The starting design was a 71-residue minibinder of three helices, modelled against a DUF86 domain-containing protein from Actinomycetes. Its structures and those of its variants, like every outcome described here, were computed predictions, and experiments might show something different.

The target sequence, which may be one domain of the protein: MSRSPEDRFSDIRAAIDRCIEYRPYLSGADTAMAGMALDAVLRNLAVIGEAVRALPDSALAEFDGVPWAAIAGLRNVIIHEYFRIQPELIVEILDEELLPLAEALRTRRL

The starting binder: NLREAVREFLRRDGSAAGVQRALTLLRMLRAGWQEFHDEFVGWGDPPEDVQAIQDIVDRIDEIIAEVEALQ

Folding the sequences together gives this model.
């Protein structure tokens, strides 16, 4: 019934990959595409935050130096501020928080 | 800002095919947020969090209805 920690990490990796795919469009000149990319990134960040909230602390402890509490908090910020979030903040989150997480998960495959 | 993005998309391609592509994208986005909503309900998360996700779905539905009116 419930998803295993391995399933949750798989969900996180897939959502990160989608965020990385859409990242270039957030900085692009095409306003229509940037808006749709922002929606896609916001939803995937919320998926990541929820998956982290559902993981046991013991699974998260395998990854030193990851700000898990901040990542889990993203879902609340996103679902409550969805229509007010500025793209510049999202670019900062992706570049400073999520890409390093993606690398950490890649090197420690479970 | 989704409504603005959809309006810009349709300004560039307002044909029947363009309208259908916009609706397809919007329905995919809606399905993703609806699935996320259903997971939160099933997990018993706080009602305000479930409602916030429902508000996202409802606003996407408003945009879908606006685009459908163009058909």
């Amino acid at each position: 019934m419930s998803r295993s920690p391995e399933d949750r990490f798989s969900d996180i990796r897939a959502a990160i990959d989608r965020c990385i795919e859409y990242r270039p469009y957030l900085s692009g000149a095409d306003t229509a595409m940037a808006g749709m990319a922002l929606d896609a990134v916001l939803r995937n960040l919320a998926v990541i935050g929820e998956a982290v909230r559902a993981l046991p602390d013991s699974a998260l402890a395998e990854f030193d130096g990851v700000p898990w509490a901040a990542i889990a908090g993203l879902r609340n910020v996103i679902i409550h501020e969805y229509f007010r979030i500025q793209p510049e903040l999202i670019v900062e989150i992706l570049d400073e928080e999520l890409l390093p997480l993606a690398e950490a998960l890649r090197t420690r495959r479970l | 800002n989704l409504r603005e993005a959809v309006r810009e998309f349709l300004r560039r391609d307002g044909s029947a095919a363009g309208v259908q592509r916009a609706l397809t994208l919007l329905r995919m986005l809606r399905a993703g947020w609806q699935e996320f909503h259903d997971e939160f309900v099933g997990w018993g998360d706080p009602p305000e969090d479930v409602q916030a996700i429902q508000d996202i779905v409802d606003r996407i539905d408003e945009i879908i209805a606006e685009v459908e009116a163009l058909q």

On binder helix 1, A5 lay against target G35, and R12 formed a salt bridge with target D30. Helix 2 ran along the target, with L25, L29, W33, F36, F40 and W43 covering a strip from target M36 to E50 and reaching target R8, R75 and Y82. Binder D45, in the following loop, and D49, on helix 3, both paired with target R75. The rest of helix 3 met target I79, H80, Y82 and F83. Each step was made on the best design so far, called the template, and compared with it.

The first step combined D45Y and A52F. Loop residue D45 had paired with target R75 while lying near the like charge of target E50, and A52 on helix 3 had rested on target I79 and H80. The variant scored far below the template and could not be placed reliably on the target. A lost salt bridge or crowding by the new rings might have been responsible, but the two replacements could not be judged separately.

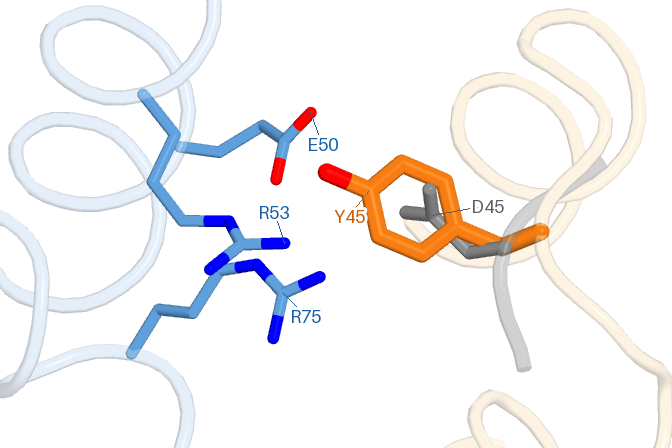
D45Y laid onto the earlier design's pose, with the old side chain in gray, the new one in orange and target E50, R53 and R75 in blue. In every panel, a dashed line is a polar contact in that particular model; the description keeps to bonds found in a majority of the models.

D49S shortened a helix 3 aspartate that had a salt bridge to target R75, a hydrogen bond to target H80 and contact with target I79. It scored below the template. No dependable pose emerged, though a reasonable inference was that a small, neutral serine could not stand in for a carboxylate beside the arginine.

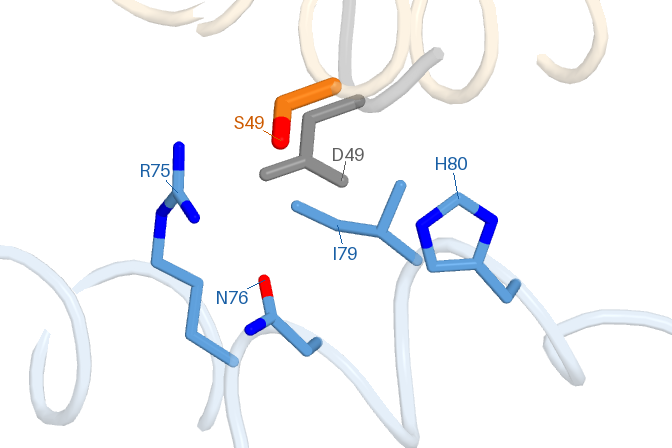
D49S with target R75, N76, I79 and H80.

F9A removed a helix 1 ring that only grazed target A32. The result was about level with the template, which stayed in place. The alanine sat against target A32, suggesting that a methyl group was enough at this spot.

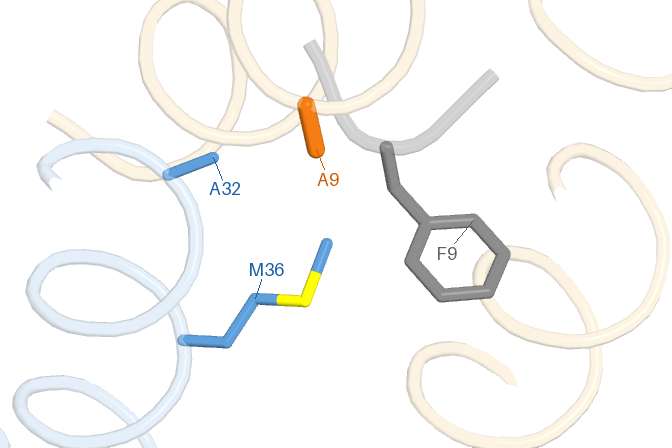
F9A beside target A32 and M36.

A5S added a hydroxyl to the helix 1 alanine lying on target G35. This variant scored much like the template and was not kept. The serine only brushed target T31, so the original contact seemed to contribute little.

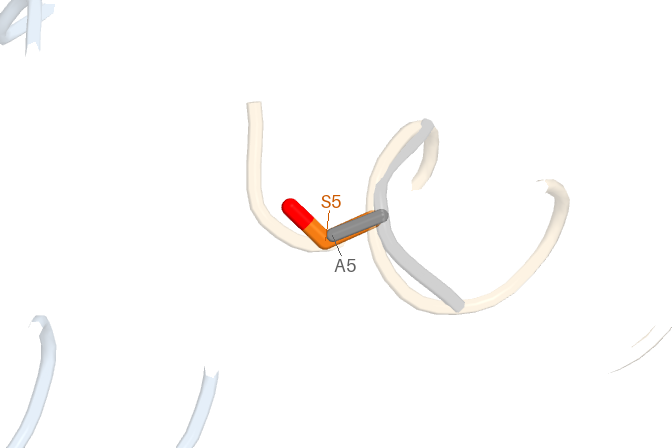
A5S, with the old binder laid onto the new pose.

On helix 3, R59Y replaced an arginine that leaned on target F83. It scored above the template and took its place. The tyrosine met both Y82 and F83 of the target, and an aromatic ring probably suited that pair better than a flexible, charged chain. Elsewhere, binder L2, W33 and W43 gained contacts with target M36, L42 and M1, respectively, so the benefit may not have been purely local.

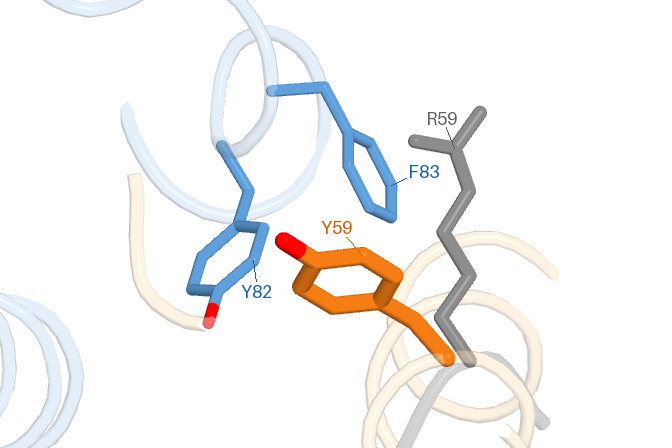
R59Y with target Y82 and F83.

A5I and W33E came together. In the new template, A5 touched target A32 and G35, while W33 on helix 2 hydrogen-bonded to target D39 and lay against target L42, R43 and Y82. The pair scored far below the template, with no trustworthy placement. Glutamate would have removed a broad packing surface and brought negative charge near target D39. Isoleucine might also have crowded helix 1, but its share was unknown.

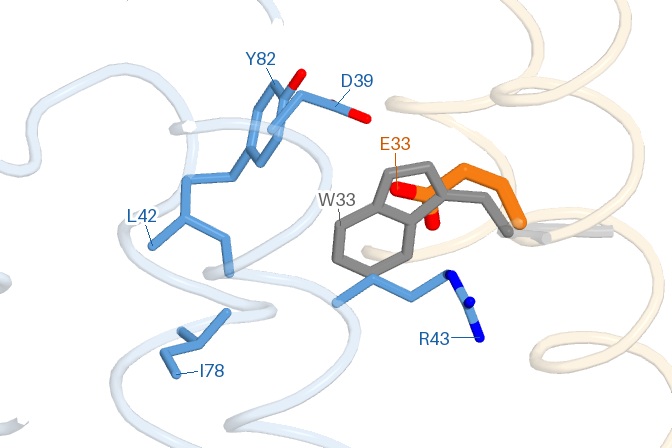
W33E laid onto the earlier design's pose, among target D39, L42, R43, I78 and Y82.

L2R put a charge near the start of helix 1, where leucine had touched target M36. The design came in below the template. Arginine found no lasting partner, binder A5 left target A32 and G35, and binder W33 lost its hydrogen bond to target D39 while gaining contact with target A46. The nonpolar pairing of leucine and methionine had probably helped seat this end of the binder.

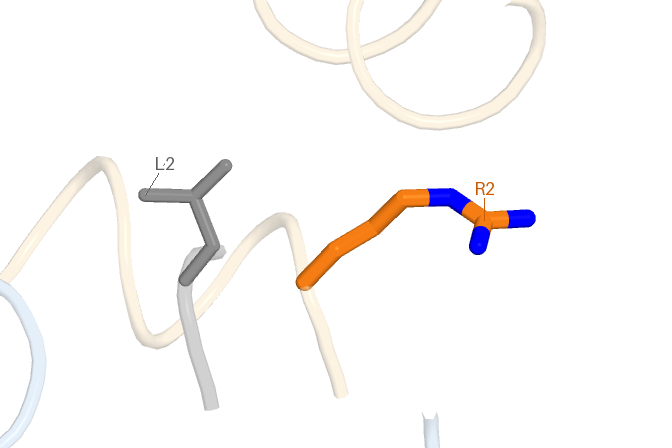
L2R, with the old binder superimposed on the new pose.

W33S changed only the tryptophan that reached target D39, L42, R43 and Y82. It scored far below the template, and the binder's position became uncertain. Tryptophan offers a large, flat surface and a hydrogen-bond donor in one side chain, and serine was presumably too small to span the same site. Losing the ring could therefore have been enough to explain the earlier result with A5I and W33E.

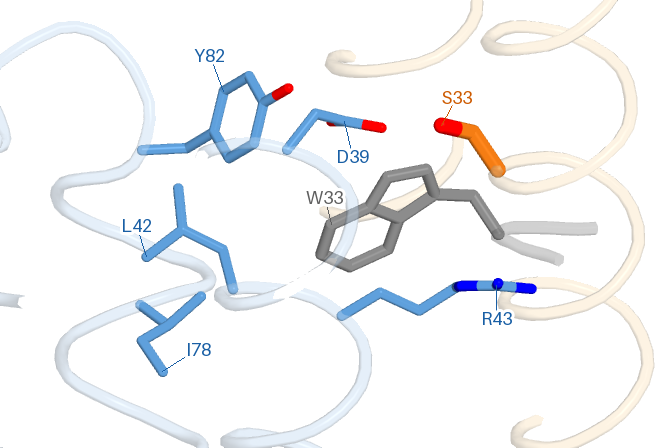
W33S among target D39, L42, R43, I78 and Y82.

W43D exchanged the tryptophan at the end of helix 2, by then resting on target M1 and S2, for an aspartate. The variant scored above the template and was carried forward, along with R59Y. Its contacts did not explain the gain, since D43 merely sat near the like charge of target E50. Perhaps a bulky ring against the tip of the target chain had been of little use.

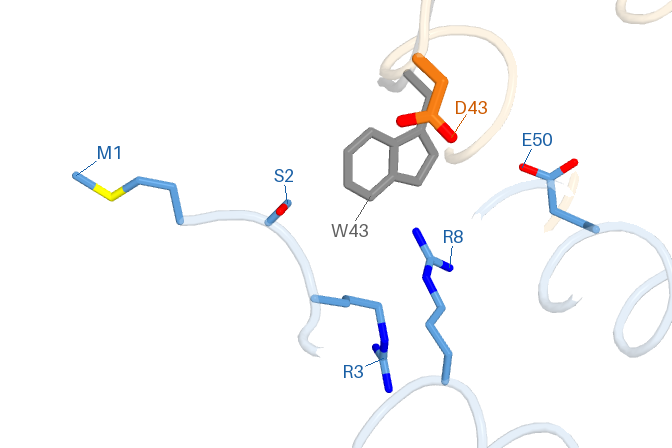
W43D with target M1, S2, R3, R8 and E50.

E8W placed a large ring on helix 1, where glutamate had touched target A32. It scored about even with the template and was set aside. The tryptophan covered target T31 and A32, and binder F9 also settled on target A32, but extra contact at this edge apparently added little.

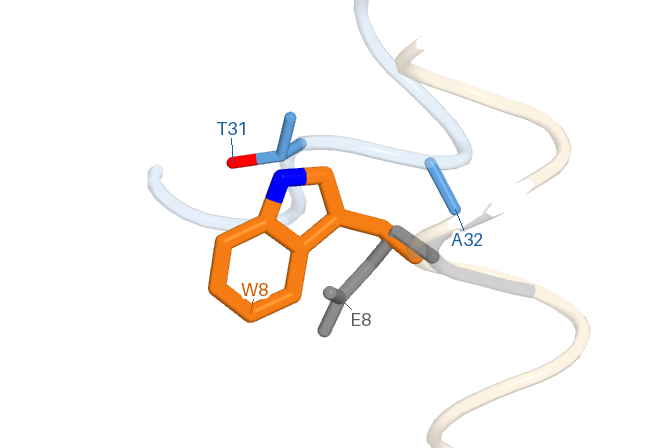
E8W beside target T31 and A32.

The next step paired R12Q on helix 1 with E48L on helix 3. R12 had formed the salt bridge to target D30, whereas E48 had scarcely reached target H80. Together they scored below the template. Q12 held no steady contact, and L48 lay against target R75, which lost its salt bridge to binder D49. Binder F36 and D43 also moved away from target E50. Either broken salt bridge could have mattered, and neither replacement was tested alone.

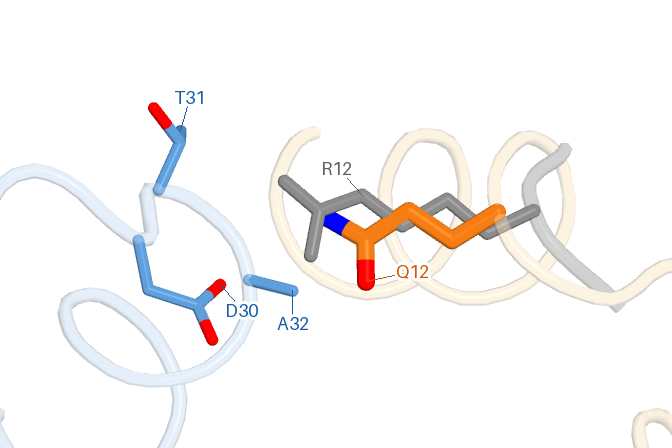
R12Q near target D30, T31 and A32.

F36L and E39M altered neighboring turns of helix 2. F36 had covered target A46, V47 and E50, and binder E39 had sat close to that same negatively charged E50. This design scored far above the template and became the new one. L36 kept contact with target A46 and V47, and M39 lay along target E50. Binder D43 gained a salt bridge to target R8 and W33 packed against target D39, while helix 3 gave up some contact with target H80 and F83. Relief of charge repulsion and an easier fit for leucine were both plausible, so the credit belonged to the pair.

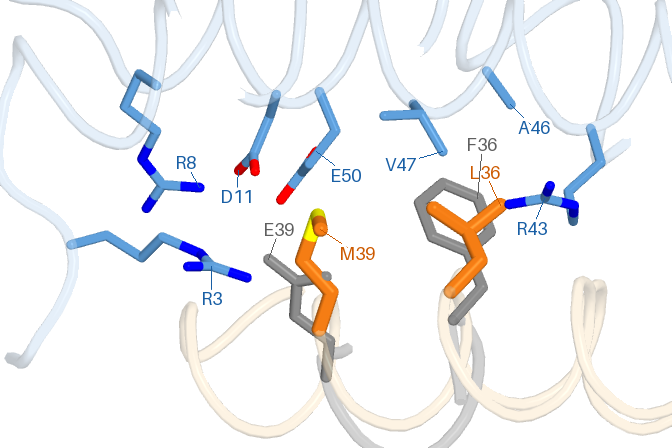
F36L and E39M with target R3, R8, D11, R43, A46, V47 and E50.

D49N and I56V were both made on helix 3, where D49 engaged target R75, I79 and H80, and I56 touched target Y82. The variant fell far below the template. N49 retained the contact with target I79 and the hydrogen bond to target H80 but lost target R75, while V56 still reached target Y82. Taken with D49S, this pointed to the missing negative charge, although a cost from the smaller valine could not be excluded.

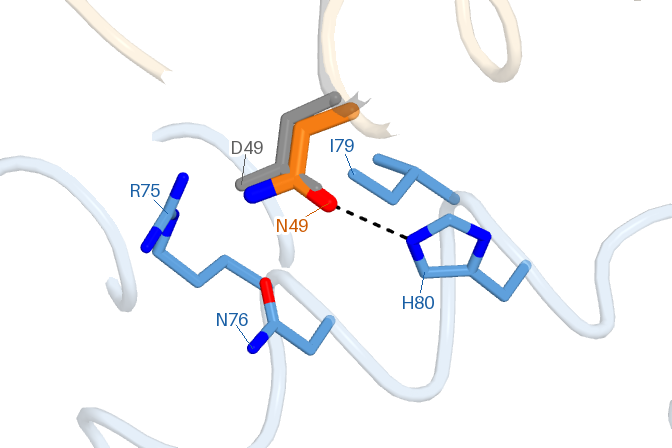
D49N with target R75, N76, I79 and H80.

D43G and D55S removed two binder carboxylates. D43 had paired with target R8 near target E50, and D55 on helix 3 had only skimmed target F83. The combination scored far below the template. S55 skimmed the same ring, but G43 had no stable partner, and binder L36 and M39 lost their contacts with target A46, V47 and E50. Losing the salt bridge and adding a flexible glycine may have unsettled helix 2, though this step did not isolate that effect.

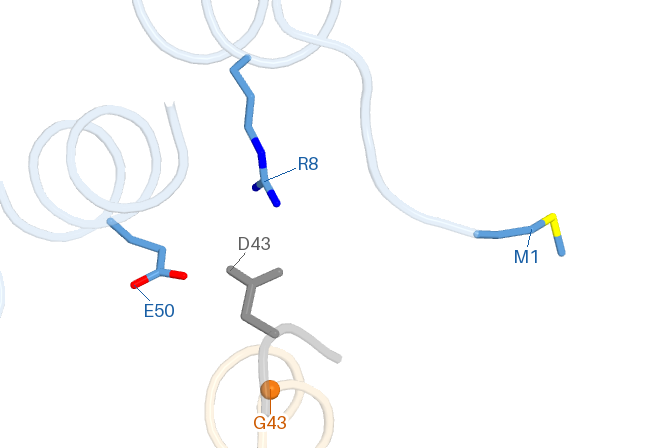
D43G near target M1, R8 and E50.

R12K swapped one positive side chain for another opposite target D30. It scored on a par with the template, which was retained. Lysine preserved the salt bridge, suggesting that the charge mattered more than the particular shape of arginine.

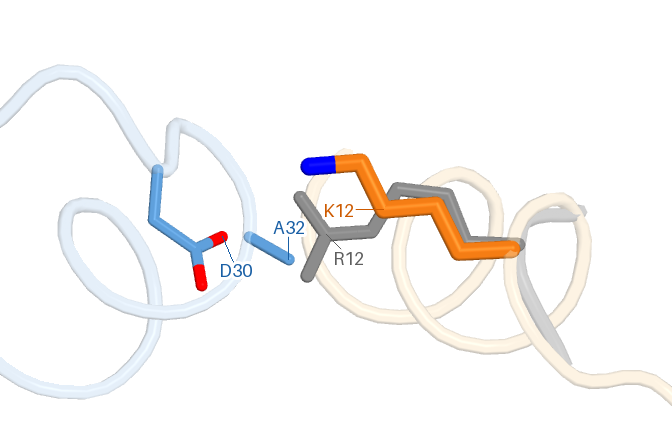
R12K with target D30 and A32.

A5S was then tried on the current template, where the alanine touched target A32 and G35. The score was essentially unchanged, and alanine stayed. Serine kept both contacts, probably because it was small enough for this close approach. As with R12K, binder L2 lost a contact with target D39 at no evident cost.

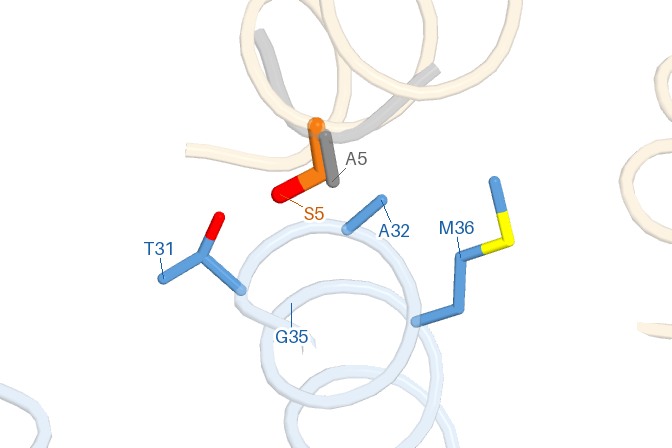
A5S beside target T31, A32, G35 and M36.

L36I moved the branch point of the helix 2 side chain resting on target A46 and V47. It scored below the template. Isoleucine touched target R43 and V47 instead, and among other shifts, binder L29 lost target A40 and binder L2 lost target D39. Because the two side chains are the same size, branching next to the backbone seemed the likely source of a poorer fit.

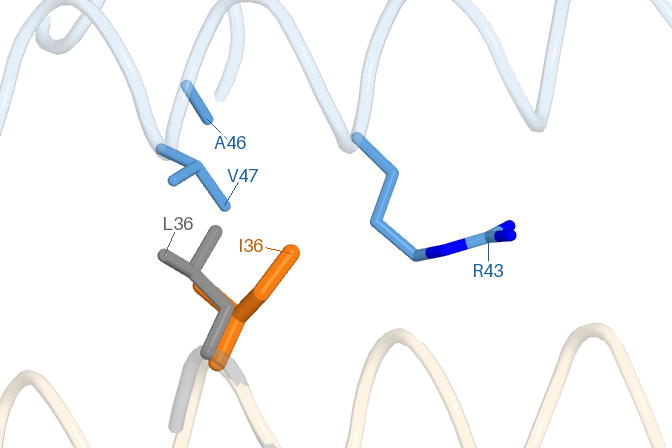
L36I with target R43, A46 and V47.

F40L trimmed a helix 2 residue that lay against target E50, R75 and I79. The variant scored neither clearly above nor below the template and was not adopted. Leucine still met target E50 and R75 but no longer reached I79, so a smaller hydrophobic group appeared sufficient.

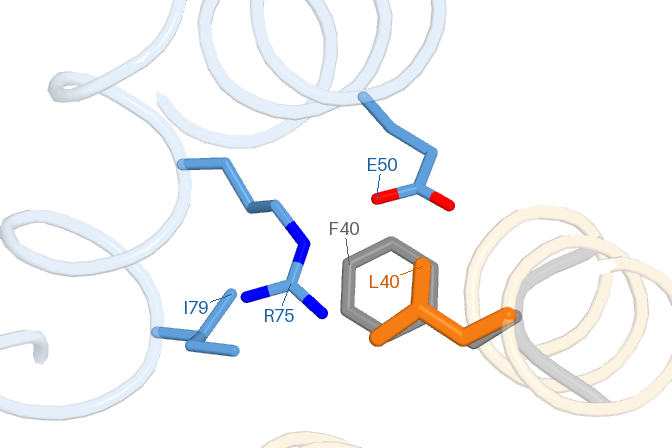
F40L among target E50, R75 and I79.

L29K introduced a positive charge on helix 2, where leucine had touched target D39 and A40. It scored about the same as the template, which again stood. Lysine packed along target M36 and D39, hydrogen-bonding to the backbone of the former and forming a salt bridge with the latter. Helix 3 also gained contacts, but binder L2, W33 and L36 each lost some packing. Those losses, or the cost of stripping water from a charge, may have offset the gains.

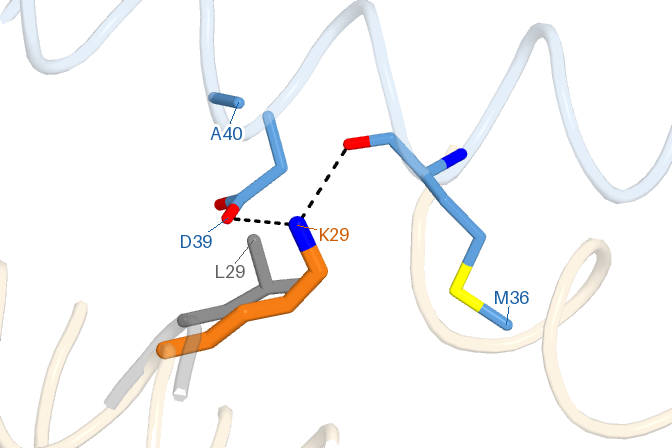
L29K with target M36, D39 and A40.

The best design overall carried F36L, E39M, W43D and R59Y. It scored far above the starting design, and its interface was predicted with confidence.

Its sequence: NLREAVREFLRRDGSAAGVQRALTLLRMLRAGWQELHDMFVGDGDPPEDVQAIQDIVDYIDEIIAEVEALQ

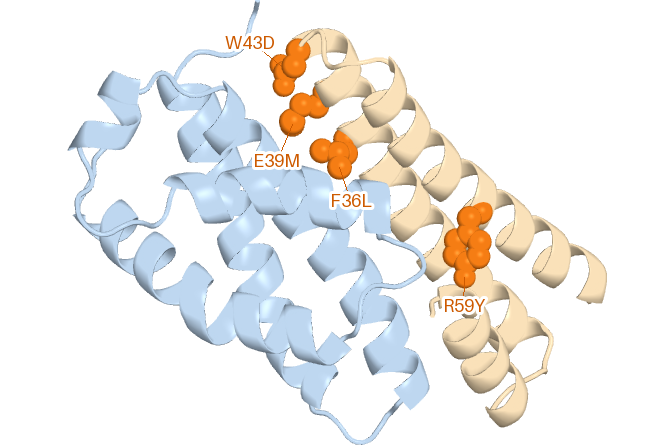
The whole final complex, with the target in pale blue, the binder in pale orange and the side chains that differ from the start as orange spheres.

The predictions favored a binder with a hydrophobic face on helix 2, built around W33 against target D39, L42, R43 and Y82. Leucine suited binder position 36, over target A46 and V47, better than isoleucine, and the best design combined it with an uncharged methionine at 39 beside target E50. Binder position 40 accepted phenylalanine or leucine, and tyrosine at 59 was preferred to arginine against target Y82 and F83.

Around that face, the predictions favored matching charges. The clearest case was binder D49 with target R75. Support for binder D45 with target R53 and R75, binder D43 with target R8, and a positive residue at binder position 12 with target D30 was less direct, because those salt bridges were removed only in combined replacements. On helix 1, leucine at position 2 was preferred to arginine, while position 5 took alanine or serine. Binder positions 8, 9 and 29 tolerated the replacements tried without benefiting from them. For predicted binding, the changes to avoid were a small or acidic residue in place of W33, a neutral one at 49, isoleucine at 36, and the paired replacements that put glycine at 43 or bulky rings at 45 and 52.